Nanobody edits against a bacterial KTSC domain-containing protein

The surface that the nanobody covered on this bacterial KTSC domain-containing protein was made of short strands rich in alanine and glycine, a neighbouring helix and the C-terminal tail. All structures and binding effects described here were computed, and none was measured.

Target sequence: MHGLDSLSLAAAGYDAREKELTLAFRHGGIYRYFGVPRRAYRALMRAESKGQFFTGQIRGHYRFEKLDSP

Starting nanobody: QVQLVESGGGLVQAGGSLRLSCAVSGRTLSKSFIGWFRQAPGKEREFVAGIRWSDGSTYVADSAKGRFTISRDNAKNSVYLQMDSLKPEDTALYYCAALVRNWDDFEPHPILFRYWGQGTQVTVSS

Numbering runs sequentially along each chain, with no antibody scheme. All edits lay in the nanobody's CDR3 loop. Each design was compared with the parent, the best design up to that point.

F113I replaced a nanobody phenylalanine that only grazed target P70. The edit was predicted to be neutral and was not kept. Isoleucine grazed P70 too, and nanobody R101 gained a hydrogen bond to the P70 backbone. The ring probably contributed little to the interface.

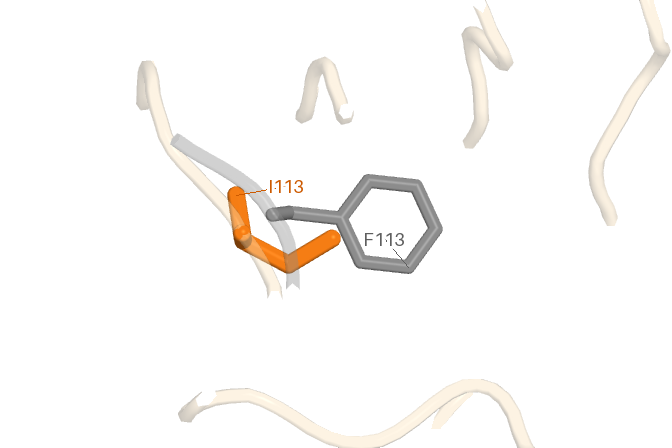
F113I, with no target residue near enough to draw; close-ups show the old side chain in gray, the new in orange and target residues in blue. Each close-up shows one of several predicted models, with close polar atoms joined by dashes; the text goes by what most predictions agree on, which may be fewer bonds.

D104F changed an aspartate that hydrogen-bonded to the backbone of target Y14 and A16 and rested against A16, close to the like-charged D15. It was predicted to weaken binding greatly. No reliable pose emerged, but losing the A16 hydrogen bond plausibly cost more than relieving the repulsion gained.

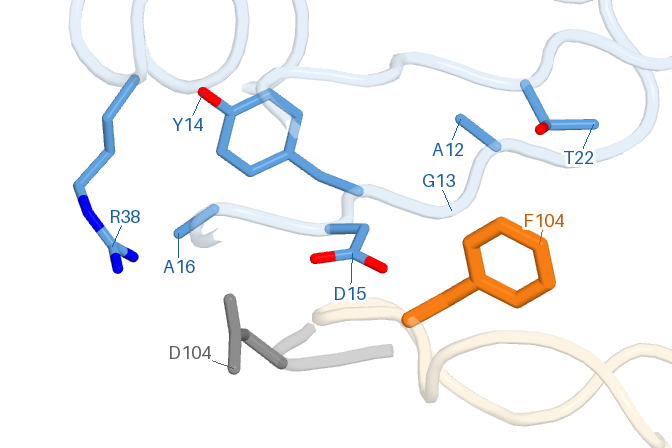
D104F, superposed beside target Y14, D15 and A16.

D105P altered a residue that shared a backbone hydrogen bond with target Y14 and lay against the helix at Y41. This was predicted to be beneficial, and the design became the parent. The pose shifted: proline bonded through its backbone to target A12 and touched M45, while nanobody W103 moved from target G13, Y14 and D15 toward A11 and A12. A nonpolar residue may suit this helix face better than a carboxylate.

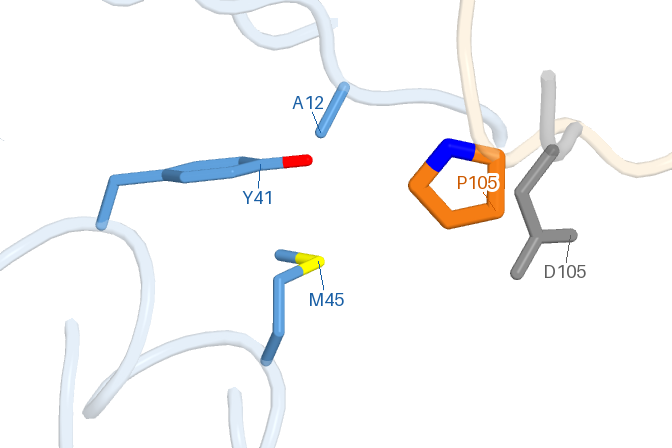
D105P, superposed near target A12, Y41 and M45.

P105F and I111M came together, replacing that proline and an isoleucine now resting on target G29. The pair was predicted to stabilize the complex and was carried forward. In another shift, F105 restored the Y14 backbone bond and packed against target Y14, R38 and Y41, M111 reached A24, F25 and R26, and nanobody W103 returned to its earlier site. Both longer side chains probably buried more surface, though neither can be credited alone.

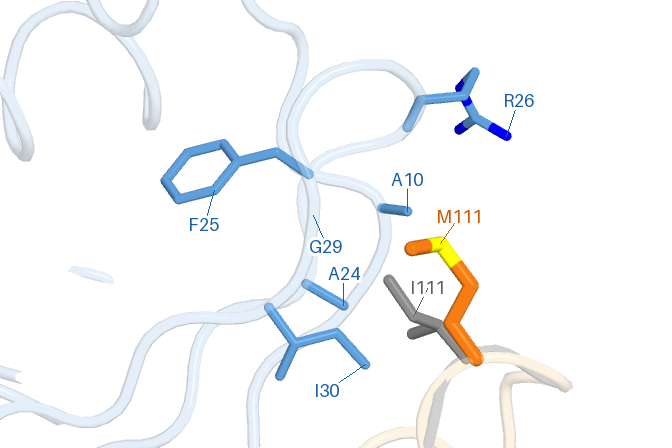
I111M, superposed among target A24, F25, R26 and G29.

D104E lengthened the aspartate bonded to target Y14 and A16. It was predicted to be deleterious. Glutamate kept the Y14 bond and formed a salt bridge with target R38, but left A16, and nanobody E107 lost a hydrogen bond to target A12. An exposed salt bridge apparently could not replace aspartate's short reach to the backbone.

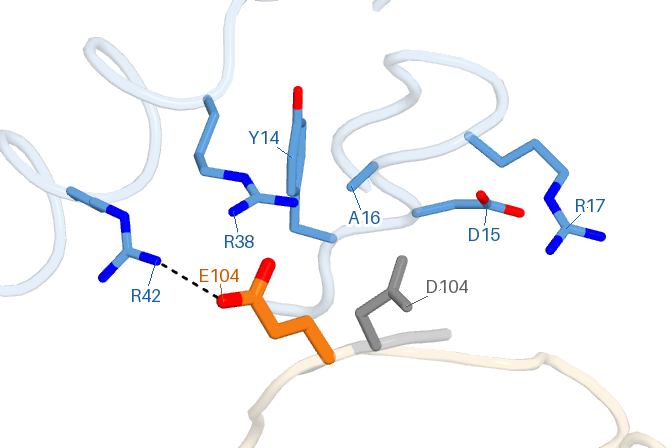
D104E with target Y14, A16 and R38.

F106Y added a hydroxyl to a ring that lightly brushed target A12, G13 and Y41. Binding was predicted to weaken sharply. Tyrosine settled on target M45, while nanobody D104 and F105 lost their bonds to A16 and Y14, respectively. The substitution seemed to pull its neighbours off the strand.

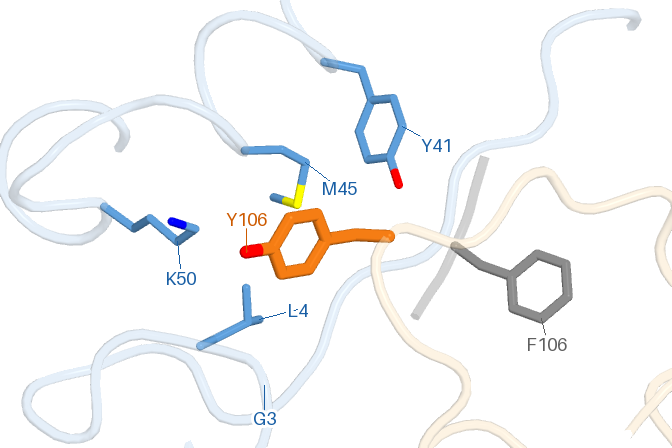
F106Y, superposed near target Y41, M45 and K50.

R101Y and L112P replaced an arginine bonded to the target P70 backbone, near the like-charged R32, and a leucine resting on target A11. Together they were predicted to destabilize the complex severely. The model gave no dependable pose. Either the lost tail bond or proline's constraint on the loop could have been responsible.

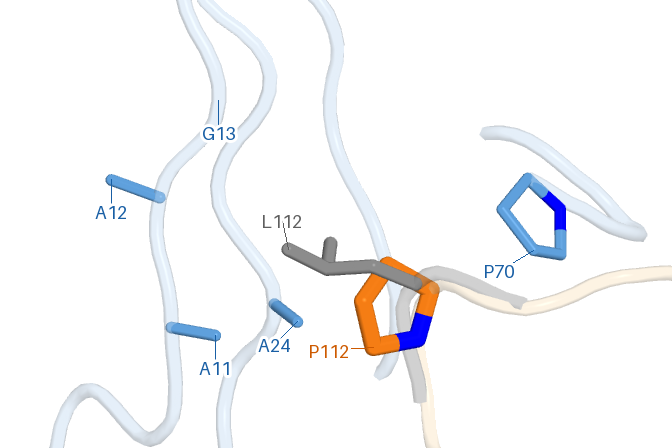
L112P, superposed near target A11, A12 and A24.

D104Y and F106K changed both the aspartate bonded to target Y14 and A16 and the ring skimming A12, G13 and Y41. The combination was predicted to be strongly deleterious. The nanobody could not be placed with confidence, as with D104F, so an aromatic ring at 104 might have been enough to explain the result.

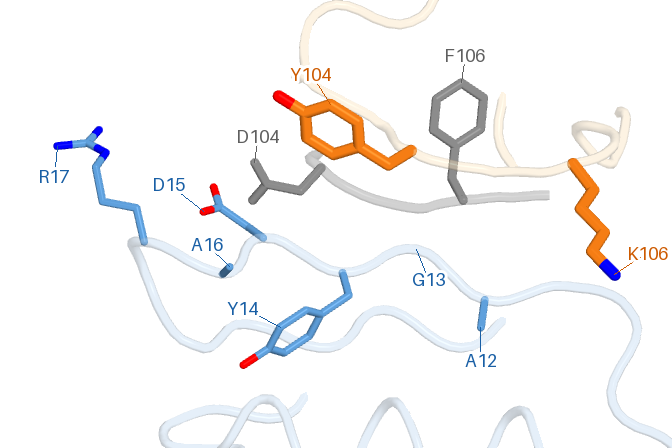
D104Y and F106K, superposed along target A12 to R17.

E107V replaced a glutamate that lay on target A11 and bonded to the A12 backbone through both main chain and side chain. The edit was predicted to weaken binding. Valine kept only the main-chain bond, suggesting that this stretch of strand rewarded a side chain able to accept a hydrogen bond.

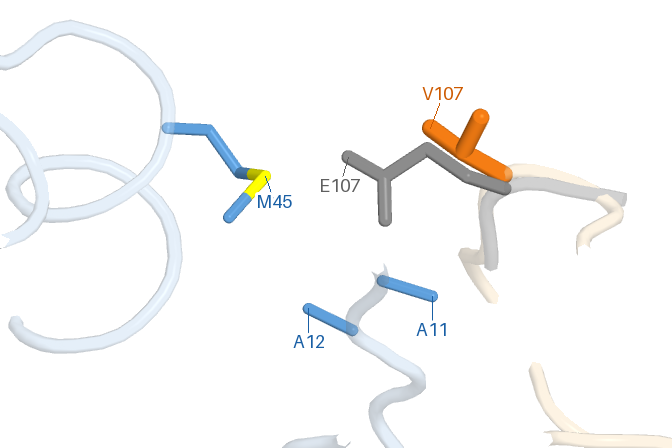
E107V with target A11, A12 and M45.

F106V put a small branched residue in place of the ring near target A12, G13 and Y41. It was predicted to destabilize the complex. Valine sat against target L9 and A10 and made a backbone bond to A10. These new contacts may have come at the cost of a loop shape supported by phenylalanine.

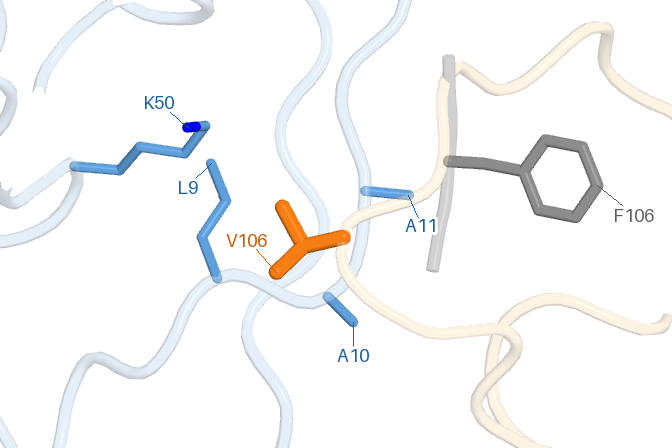
F106V, superposed beside target L9, A10 and A11.

F106Y was next paired with E107Q, changing the lightly touching ring and the glutamate bonded to target A12. This was predicted to be deleterious, though less so than F106Y alone. Tyrosine took up a backbone bond to A12 and touched target M45 and K50, while glutamine merely skimmed A10 to A12. Losing the hold of residue 107 probably contributed, but the contacts did not explain the milder penalty.

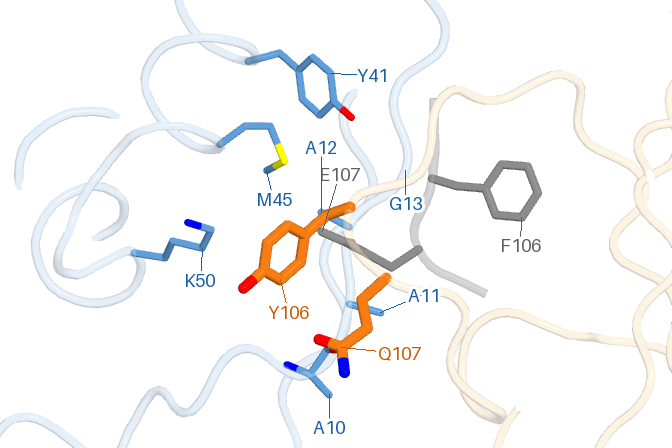
F106Y and E107Q with target A12, M45 and K50.

R114Y exchanged an arginine that leaned on target P70. Binding was predicted to weaken. Tyrosine touched both S69 and P70, so the contacts offered no clear reason. Arginine's charge or flexibility may have mattered near the target's C-terminus.

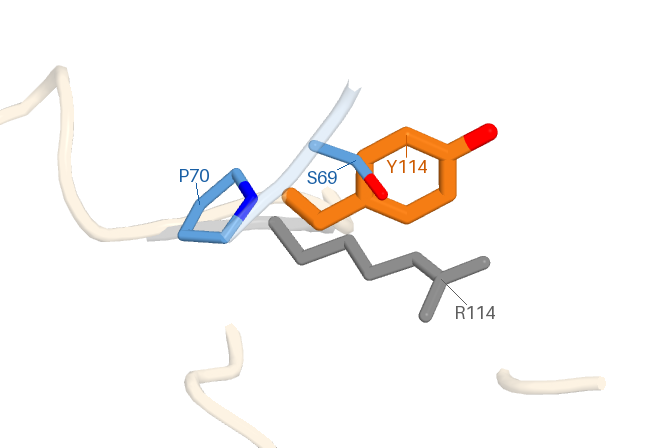
R114Y beside target S69 and P70.

F106L swapped the ring brushing target A12, G13 and Y41 for an aliphatic side chain. The change was predicted to be deleterious. Leucine only grazed A12. Nanobody M111 gained target I30, but F105 left target R38 and E107 lost its side-chain bond to A12. Phenylalanine again seemed to matter through positioning its neighbours.

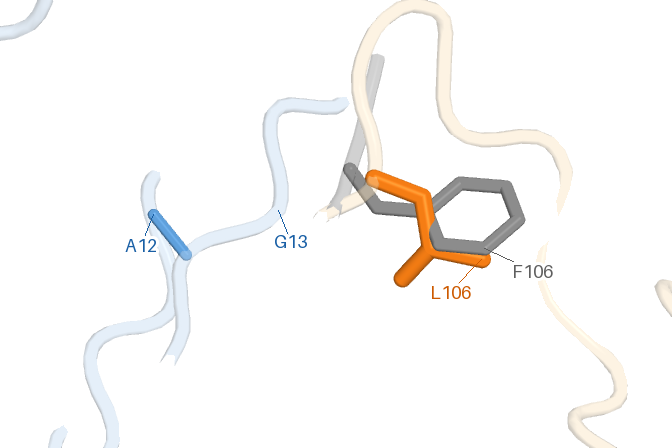
F106L near target A12 and G13.

R114P placed a rigid residue where arginine had leaned on target P70. It was predicted to destabilize the complex. Proline still touched P70, but nanobody R101 lost its bond there and lay against target R32, and E107 lost its side-chain bond to A12. As with tyrosine, touching the tail was apparently insufficient.

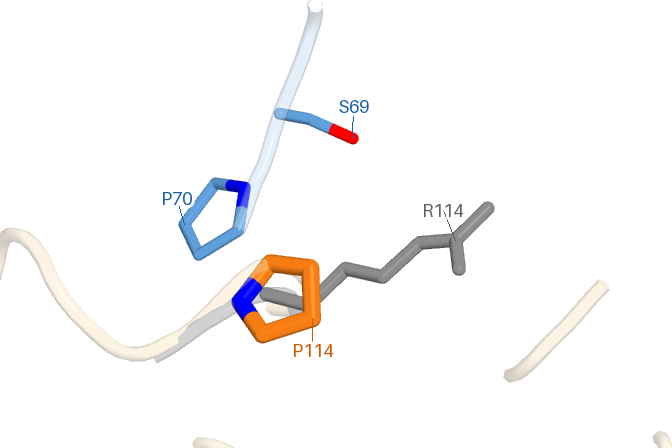
R114P beside target S69 and P70.

W103F reduced the ring that covered target G13, Y14, D15 and T22. It was predicted to strengthen binding greatly, and the design became the parent. Phenylalanine kept all these contacts except D15, and nanobody R101 gained packing against target L67 and P70. The smaller ring probably fitted the shallow patch over G13 better, letting the loop settle.

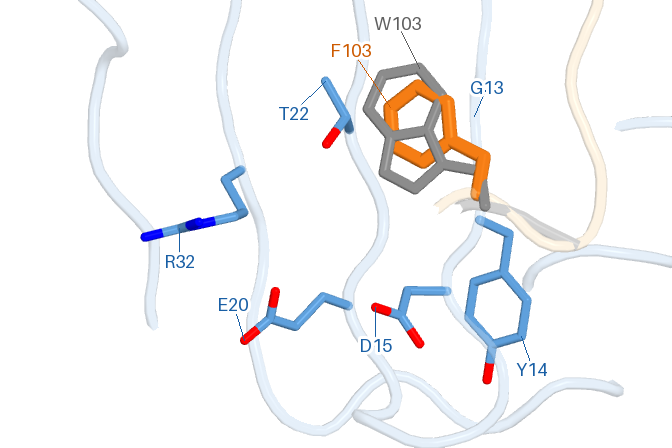
W103F with target G13, Y14, D15 and T22.

F103V further shrank the residue lying on target G13, Y14 and T22. The edit was predicted to be highly deleterious. Valine no longer reached T22, and nanobody E107 lost its side-chain bond to target A12. Valine probably underfilled a site that tryptophan had crowded.

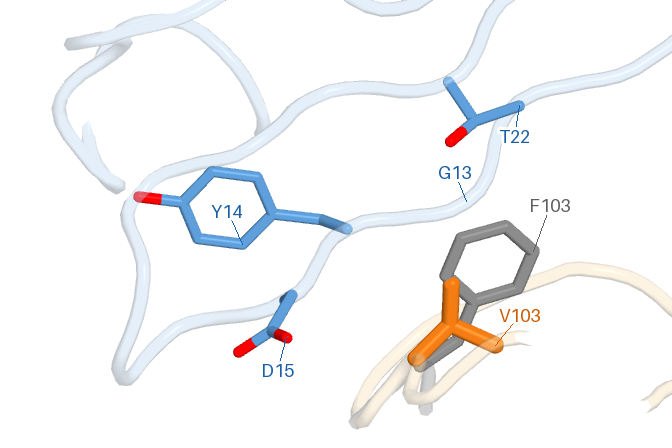
F103V with target G13, Y14 and T22.

H109Y enlarged a histidine resting on target A10 and A11. It was predicted to weaken binding. Tyrosine touched A10 and R26 in a shifted pose, with nanobody F103 sliding from target G13 and Y14 to A11 and A12. The larger ring may have pushed the loop out of register.

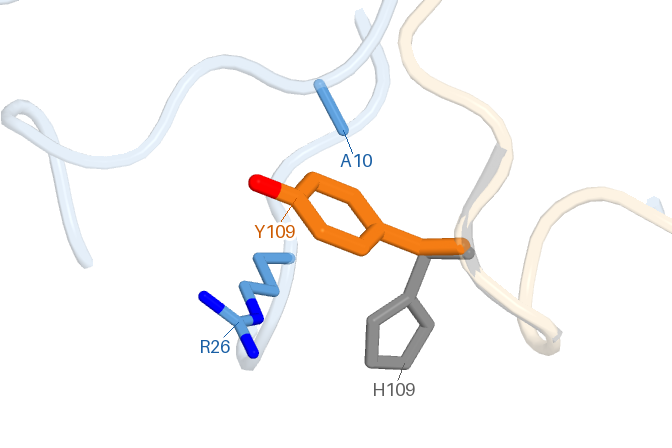
H109Y, superposed near target A10 and R26.

R101F replaced the arginine that packed against target L67 and P70 and bonded to the S69 and P70 backbone, near R32. The complex was predicted to be greatly destabilized. Phenylalanine touched target I30 and L67 but made no tail bonds, and the pose slid, moving nanobody D104's backbone bond from target Y14 to A12. Holding the tail seemed to outweigh any repulsion from R32.

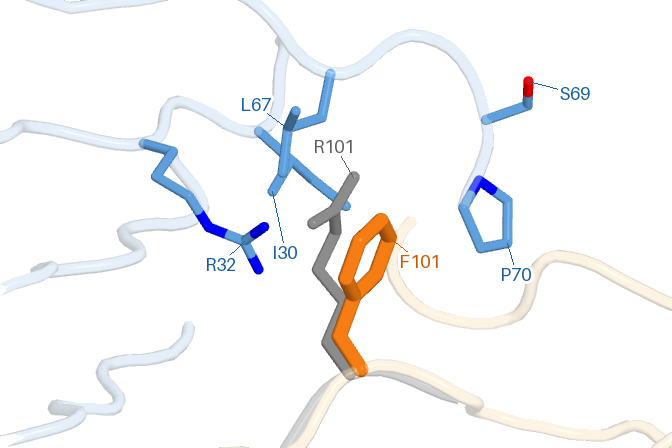
R101F, superposed among target I30, R32, L67 and P70.

The best design carried W103F, D105F and I111M. It was predicted to bind far more strongly than the starting nanobody, with a confidently modelled interface.

Final nanobody: QVQLVESGGGLVQAGGSLRLSCAVSGRTLSKSFIGWFRQAPGKEREFVAGIRWSDGSTYVADSAKGRFTISRDNAKNSVYLQMDSLKPEDTALYYCAALVRNFDFFEPHPMLFRYWGQGTQVTVSS

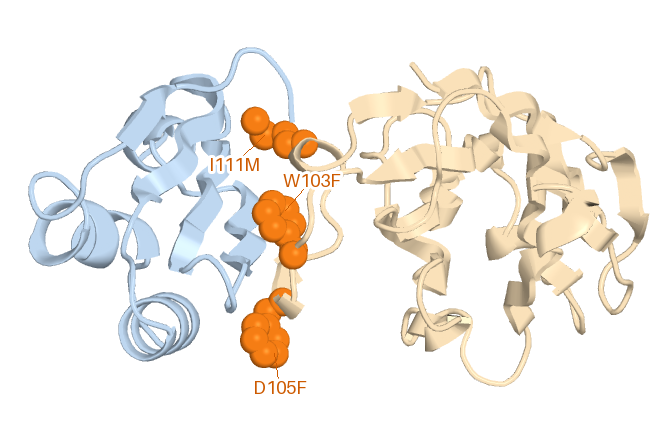
The final complex, with the target pale blue, the nanobody pale orange and side chains differing from the start as orange spheres.

Against this target, the predictions favored a loop that hydrogen-bonded to exposed backbone, with short aspartate at nanobody 104 for target Y14 and A16, glutamate at 107 for A12, and arginine at 101 for the tail. They favored phenylalanine at 103, over target G13 and T22, and, as a pair, phenylalanine at 105 against the helix with methionine at 111 on A24 and F25. Nanobody F106, H109 and R114 were best left in place, while 113 tolerated isoleucine. The changes to avoid were aromatic rings at 101 or 104, a lengthened acid at 104, a small residue at 103 and a hydroxyl on the ring at 106.